# Reading the interface between a minibinder and ParE

The target is the plasmid stabilization system protein ParE from Mucilaginibacter, a member of a family known as the toxins of bacterial toxin-antitoxin systems. The site spans a helix rich in charged side chains, the largely hydrophobic loop that follows it, and a nearby strand.

Target sequence: MHFDVIFSDEADDTFECIGEQIMAKWSEKELKEFRRRAYKVTEIISKFPLIFQAVNKAQTVRKAFVHKNCSMFYRVGDTYIEVLFFWDNRQDPIFL

Starting minibinder, 82 residues: MSKELKEQIKMAKELLEDDPNALSPEFINLLKAAKEYLKKEKYGKASKKLKKKVEPYSLETIKAIAVVLAIYKEIKARKANQ

Predicted structure:
Amino acid sequence: MHFDVIFSDEADDTFECIGEQIMAKWSEKELKEFRRRAYKVTEIISKFPLIFQAVNKAQTVRKAFVHKNCSMFYRVGDTYIEVLFFWDNRQDPIFL
Amino acid sequence: MSKELKEQIKMAKELLEDDPNALSPEFINLLKAAKEYLKKEKYGKASKKLKKKVEPYSLETIKAIAVVLAIYKEIKARKANQ
């Protein structure tokens, strides 16, 4: 069974913002790898919603590693997953 | 094993190389249940409780999950020595 994966507006915005930072600091090759990994992570959590560690006591928000120093935060609903935002933990947050 | 499952195993390996502590306790328990199920069901001896833990998944998927357990253990052991 696969859960539907929904991206919040903040997830879309932070995904694009991190992609721009990767392109500016690294390369198009690294940007393509970031996108490939993000896509694969969404496929994995769709099939195994509880695969990654929860980051809160209620176990409603989970953190997936996507790329060097980039994490995807998501929540698991009854039949769907909502990707909340992407985070680059080595740089000043520009989307929080 | 399907092409999709092989790609998922490859991605799981890549994710675990980047962060060997990424997996939840719930998923680690599923990895262990898949291995136990394959061991016991070879002789028809998997309990009802064990069968329930893996029931949503095809045999091919259960085999892939057990492969991920082996990968997880290898990576954890290797990283613990660093």

All structures and binding effects here come from computational prediction, and none is measured. Each step makes one substitution in the parent, the best design so far, and is judged against it. Target residues are labelled as such; all others belong to the binder.

## 1. What does Y57L do in a binder loop?

Result: Y57L is predicted to be deleterious, and the parent stays.

Y57 rests against target F48 in the hydrophobic loop. With leucine, the complex cannot be modelled with confidence. Leucine is hydrophobic too, but it probably lacks the reach and flat face that let tyrosine meet another ring.

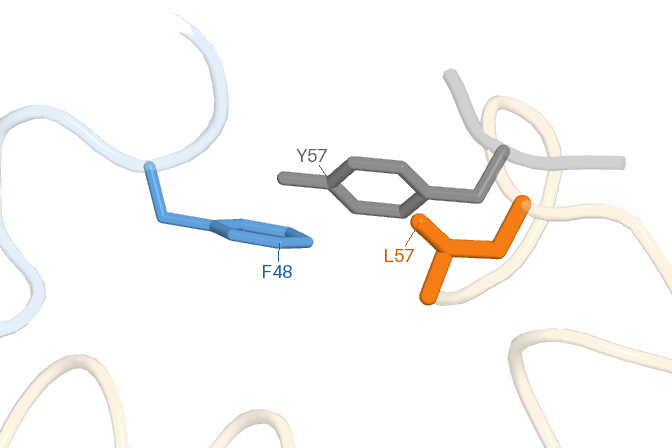
Y57L beside target F48, with the old side chain in gray, the new one in orange and target residues in blue. Throughout, dashed lines are the polar contacts of just the one model drawn; the text counts only contacts that most of the models share.

## 2. How does F27R fare in helix 2?

Result: F27R brings a large predicted loss and is dropped.

F27 covers target F48 and I51, while the arginine variant has no reliable placement. The likely problem is that a charged group, which prefers water, replaces a ring well matched to two nonpolar neighbours.

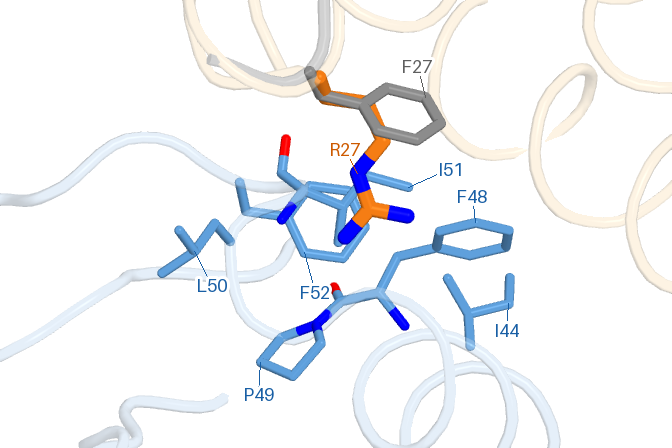
F27R laid onto the parent's pose, near target I44, F48, I51 and F52.

## 3. What follows from D18L at the end of helix 1?

Result: D18L is predicted to be beneficial and joins the parent.

D18 forms a salt bridge with target R37 and touches target F65. Leucine gives up the bridge and lies against target F65, H67 and K68. D19 also reaches target F65, while E14 loses its bridge to target R36. Nonpolar cover around the target's ring appears to be worth more here than the two charge pairs.

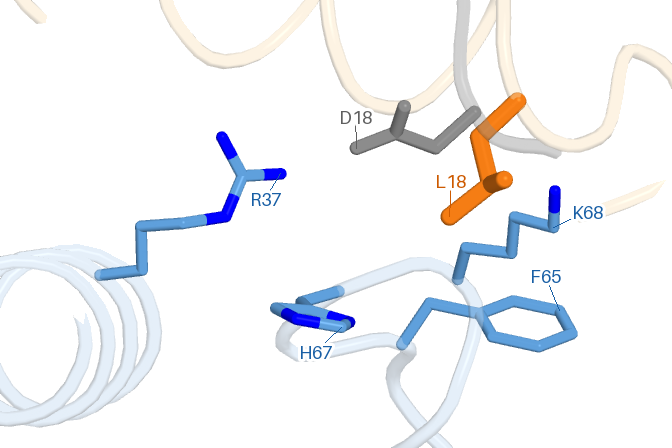
D18L with target R37, F65, H67 and K68.

## 4. What is the effect of A12I in helix 1?

Result: A12I gives a large predicted gain and is carried forward with D18L.

Alanine makes no consistent contact with the target, whereas isoleucine reaches target I44 and I51. Its branched side chain plausibly fills a hydrophobic gap between the target's helix and loop. Around target F48, T61 comes into contact as L30 drops away.

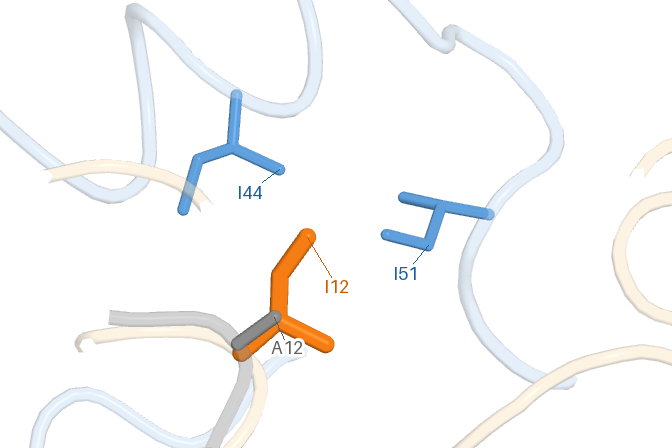
A12I with target I44 and I51.

## 5. How does helix 1 respond to E7Y?

Result: E7Y is predicted to be strongly deleterious, so E7 remains.

Glutamate only grazes target K40, and tyrosine settles against it. Other contacts shift too: L23 and S24 leave target F52, S24 loses a hydrogen bond to the backbone of target I51, and E4 approaches the like-charged target E43. These changes may outweigh the added packing, which includes A22 on target F52 and S24 on target Q53.

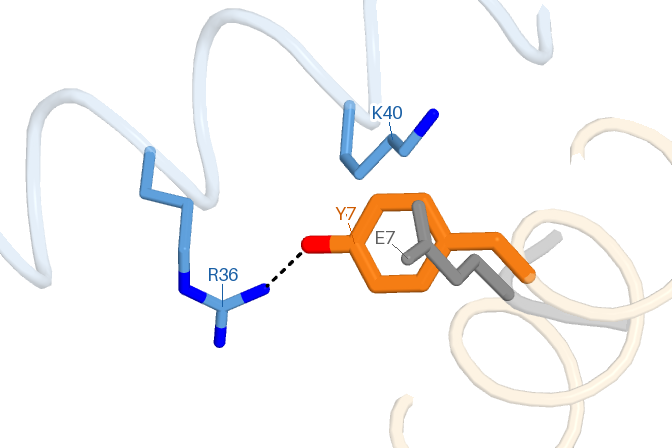
E7Y with target R36 and K40.

## 6. What does A22M do in the loop after helix 1?

Result: The predicted loss is large, and A22M is set aside.

In the parent, A22 shares a backbone-to-backbone hydrogen bond with target Q53. Methionine could in principle make the same bond, but this variant gives no trustworthy complex, so the contacts leave the loss unexplained.

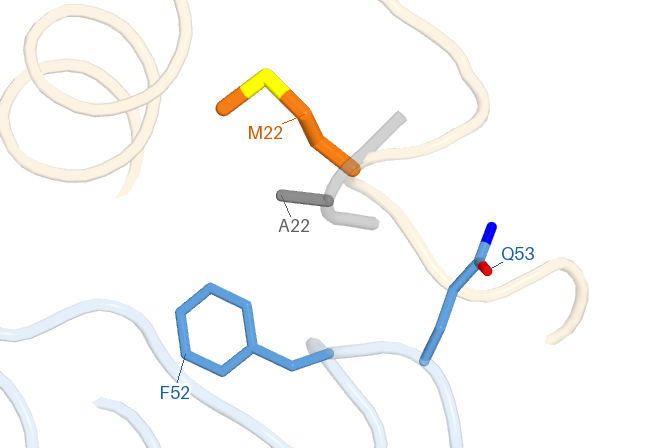
A22M with target F52 and Q53.

## 7. What happens with E7W?

Result: E7W causes a large predicted loss and is not kept.

Tryptophan lies across target R36 and K40, far more contact than glutamate makes. However, I12 loses target I44 and L23 loses target F52. As with tyrosine, a bulky ring here seems to gain local contact at the expense of hydrophobic packing elsewhere.

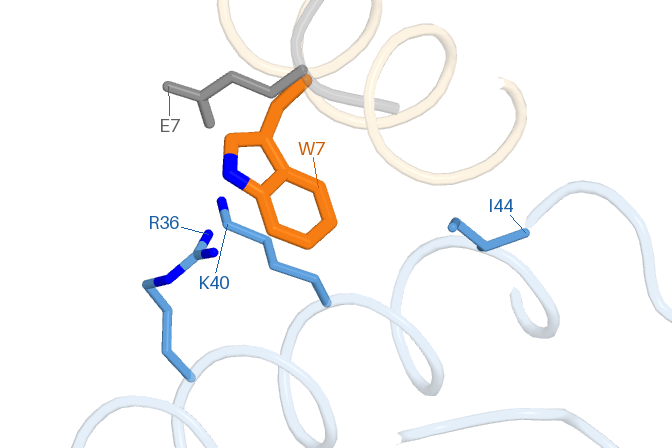
E7W with target R36, K40 and I44.

## 8. How does A22F compare with the parent?

Result: A22F is predicted to be strongly deleterious, and alanine stays.

The parent's backbone bond to target Q53 holds this position close to the target. A rigid ring may be hard to fit there in this parent, though the modelled complex is too uncertain to show it.

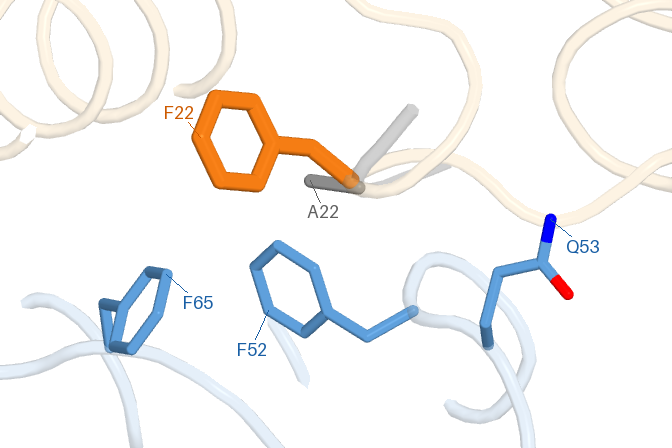
A22F with target F52, Q53 and F65.

## 9. What does L23F do one residue along?

Result: A large predicted loss rules out L23F.

L23 sits against target I51 and F52, and its backbone hydrogen-bonds to target Q53. With phenylalanine, no dependable binding arrangement emerges. Both residues are hydrophobic, which suggests that size and shape matter at this loop position.

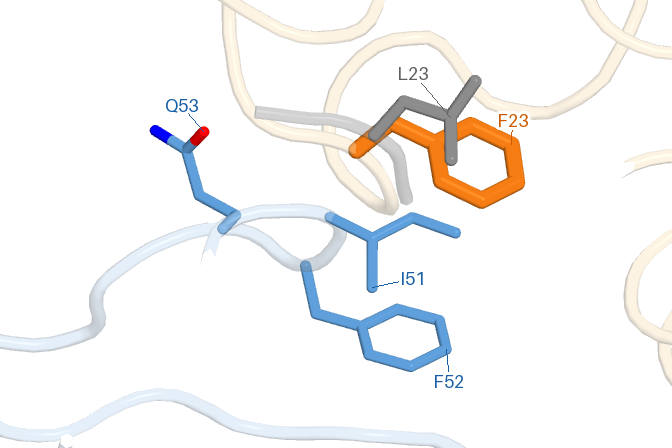
L23F with target I51, F52 and Q53.

## 10. How does L5I fare near the start of helix 1?

Result: L5I is predicted to be strongly deleterious and is discarded.

L5 leans on target K47, and its isomer leaves the binder's placement uncertain. Isoleucine branches closer to the backbone and suits helices somewhat less, which could contribute, but the single contact does not explain so large an effect.

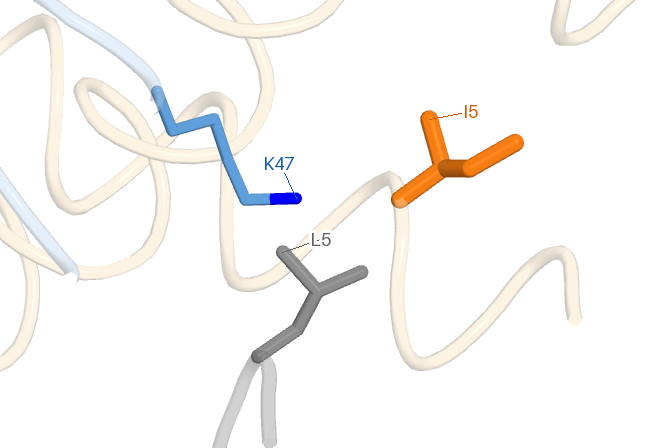
L5I laid onto the parent's pose, beside target K47.

## 11. What is the effect of L15N in helix 1?

Result: L15N yields a predicted gain, making the parent D18L+A12I+L15N.

Leucine touches target F52 and F65. Asparagine keeps both contacts and adds a hydrogen bond to the backbone of target F65, probably satisfying a polar group on the strand that leucine cannot.

Elsewhere, Q8 and D19 gain hydrogen bonds to target K47 and Q53 respectively, and M11 reaches target V41. In exchange, L23 loses its backbone bond to target Q53, S24 its contact with target F52, and E26 its salt bridge to target R62.

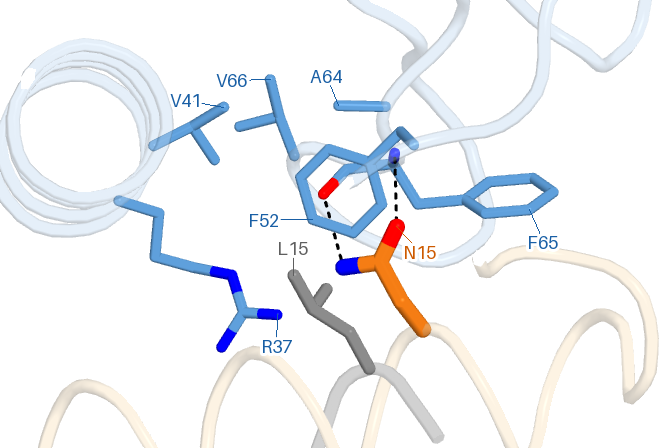
L15N with target R37, V41, F52 and F65.

## 12. What follows from P56K in a binder loop?

Result: P56K is predicted to be neutral, so the parent is unchanged.

Proline and lysine each just brush target M1. This position seems too peripheral for the added charge and backbone freedom to matter.

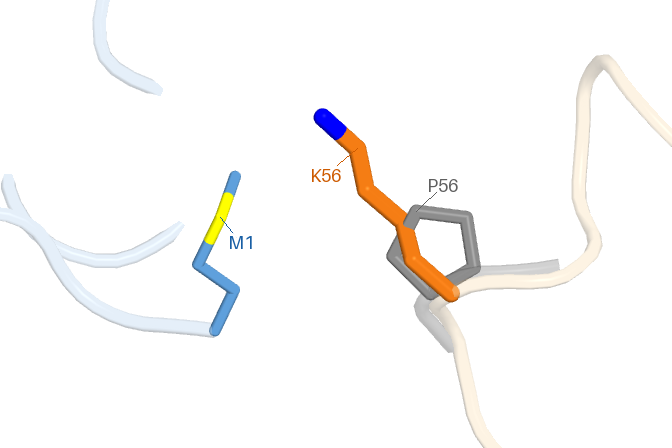
P56K with target M1.

## 13. What does D19A do just after helix 1?

Result: D19A makes little predicted difference and is not adopted.

Aspartate hydrogen-bonds to target Q53 and touches target F65. Alanine retains only the latter contact, and the backbone bond from N21 to target Q53 also goes. These bonds apparently add little, perhaps because water can replace them.

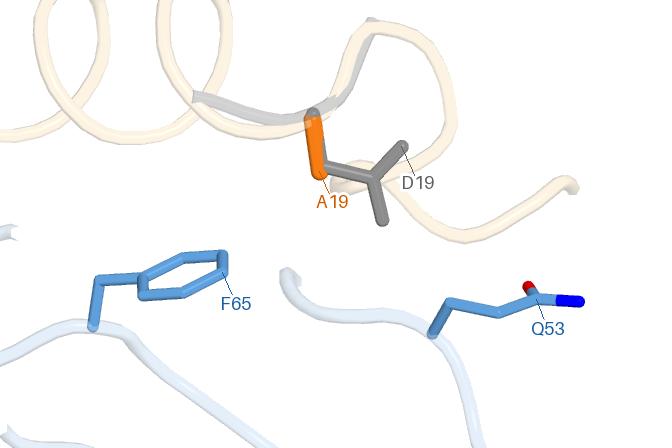
D19A with target Q53 and F65.

## 14. How does helix 2 respond to F27D?

Result: F27D produces a large predicted loss, and F27 is retained.

The ring that covers target F48 and I51 gives way to a short acid, and the binder can no longer be placed confidently. Since both charges fare badly here, the likely cause is the exchange of hydrophobic surface for charge of either sign.

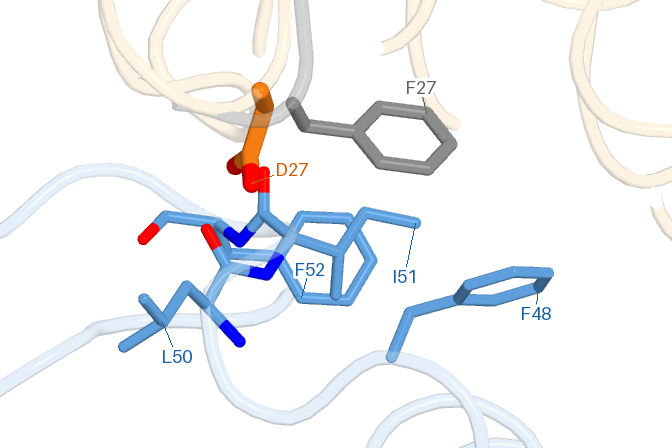
F27D laid onto the parent's pose, near target F48, L50, I51 and F52.

## 15. What happens with E7Q?

Result: The prediction for E7Q is neutral, and the parent stays.

In the current parent, E7 lies against target K40 and forms a salt bridge with it. Glutamine offers a hydrogen bond instead, while N21 loses its backbone bond to target Q53. The negative charge appears dispensable.

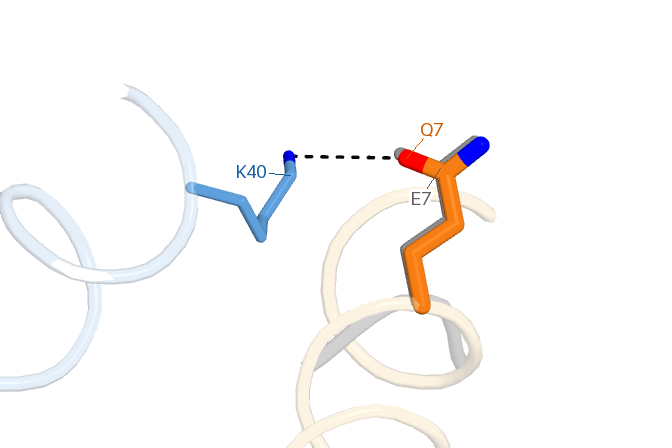
E7Q with target K40.

## 16. How does Q8L fare in helix 1?

Result: Q8L gives neither a predicted gain nor a loss, so Q8 remains.

Glutamine touches target I44 and hydrogen-bonds to target K47. Leucine keeps the first contact and trades the bond for packing against target F48. D19 and N21 lose their bonds to target Q53. The added nonpolar contact may roughly balance the polar ones lost.

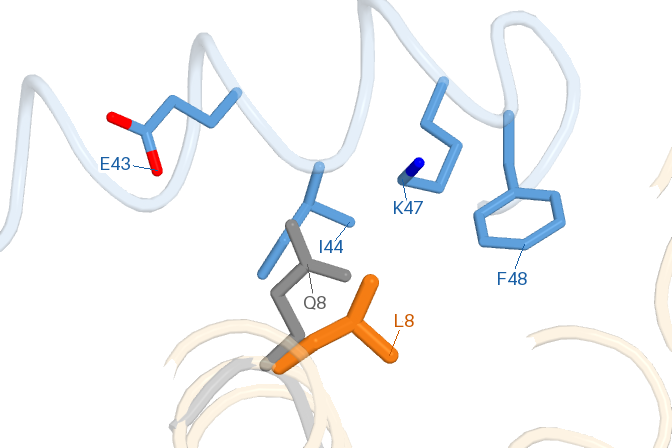
Q8L with target E43, I44, K47 and F48.

## 17. What does A22M do in the current parent?

Result: Here A22M is predicted to be neutral and is not carried forward.

Methionine preserves the backbone bond to target Q53 and adds contacts with target F52 and F65, while S24 gains one with target Q53. Against that, E4 loses its salt bridge to target K47, D19 its bond to target Q53, and L23 its contact with target I51.

The same substitution gives a large predicted loss in step 6, and the two parents differ only by L15N. Position 15 touches the same two target rings, so asparagine may leave room for methionine that leucine does not.

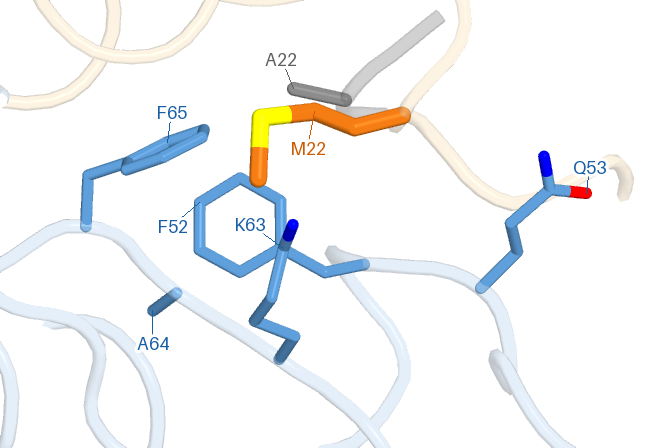
A22M with target F52, Q53 and F65.

## 18. What is the effect of E7L?

Result: E7L is predicted to be neutral, leaving the parent in place.

Leucine stays against target K40 without the salt bridge. E26 regains its bridge to target R62, and N21 loses its backbone bond to target Q53. As with glutamine, a medium-sized side chain seems sufficient. The aromatic substitutions use an earlier parent, however, so size may not be the whole difference.

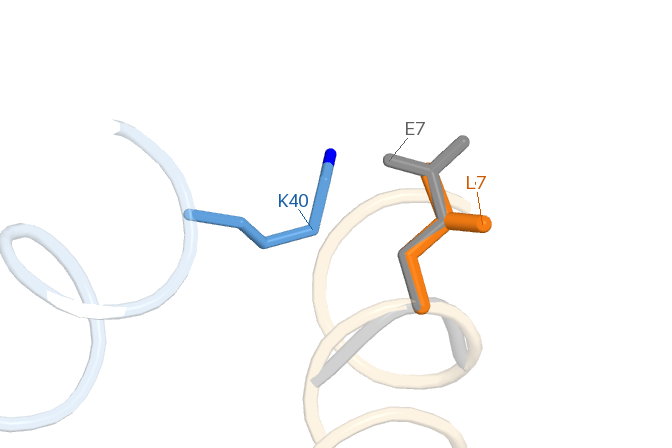
E7L with target K40.

## The best design

The best design is A12I+L15N+D18L, a large predicted gain over the start with a confidently modelled interface. All three substitutions lie in helix 1.

Final sequence: MSKELKEQIKMIKENLELDPNALSPEFINLLKAAKEYLKKEKYGKASKKLKKKVEPYSLETIKAIAVVLAIYKEIKARKANQ

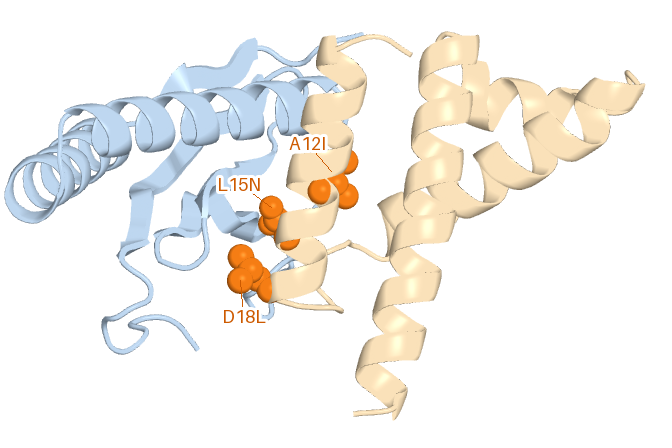
The final complex, with the target in pale blue, the binder in pale orange and the A12I+L15N+D18L side chains as orange spheres.

## What this target wants from a binder

The predictions favor well-fitted hydrophobic cover over target I44, F48, I51, F52 and F65. On helix 1, that means isoleucine at position 12 to reach target I44 and I51, and leucine at 18 beside target F65. Between them, they favor asparagine at 15, which combines packing with a hydrogen bond to the target's backbone.

Beyond that helix, they favor keeping the rings of F27 and Y57 against target F48, and L23 against target I51 and F52. A22 and S24 pair with the backbone of target Q53 and I51 respectively. The substitutions tried at 8, 19 and 56 change little, and position 7 accepts glutamine or leucine in the best design.

The predictions argue against charge at 27, aromatic rings at 7, 22 or 23, leucine at 57 and isoleucine at 5. Extra contacts alone do not ensure a predicted gain, and as A22M shows, a substitution's effect can depend on the parent that receives it.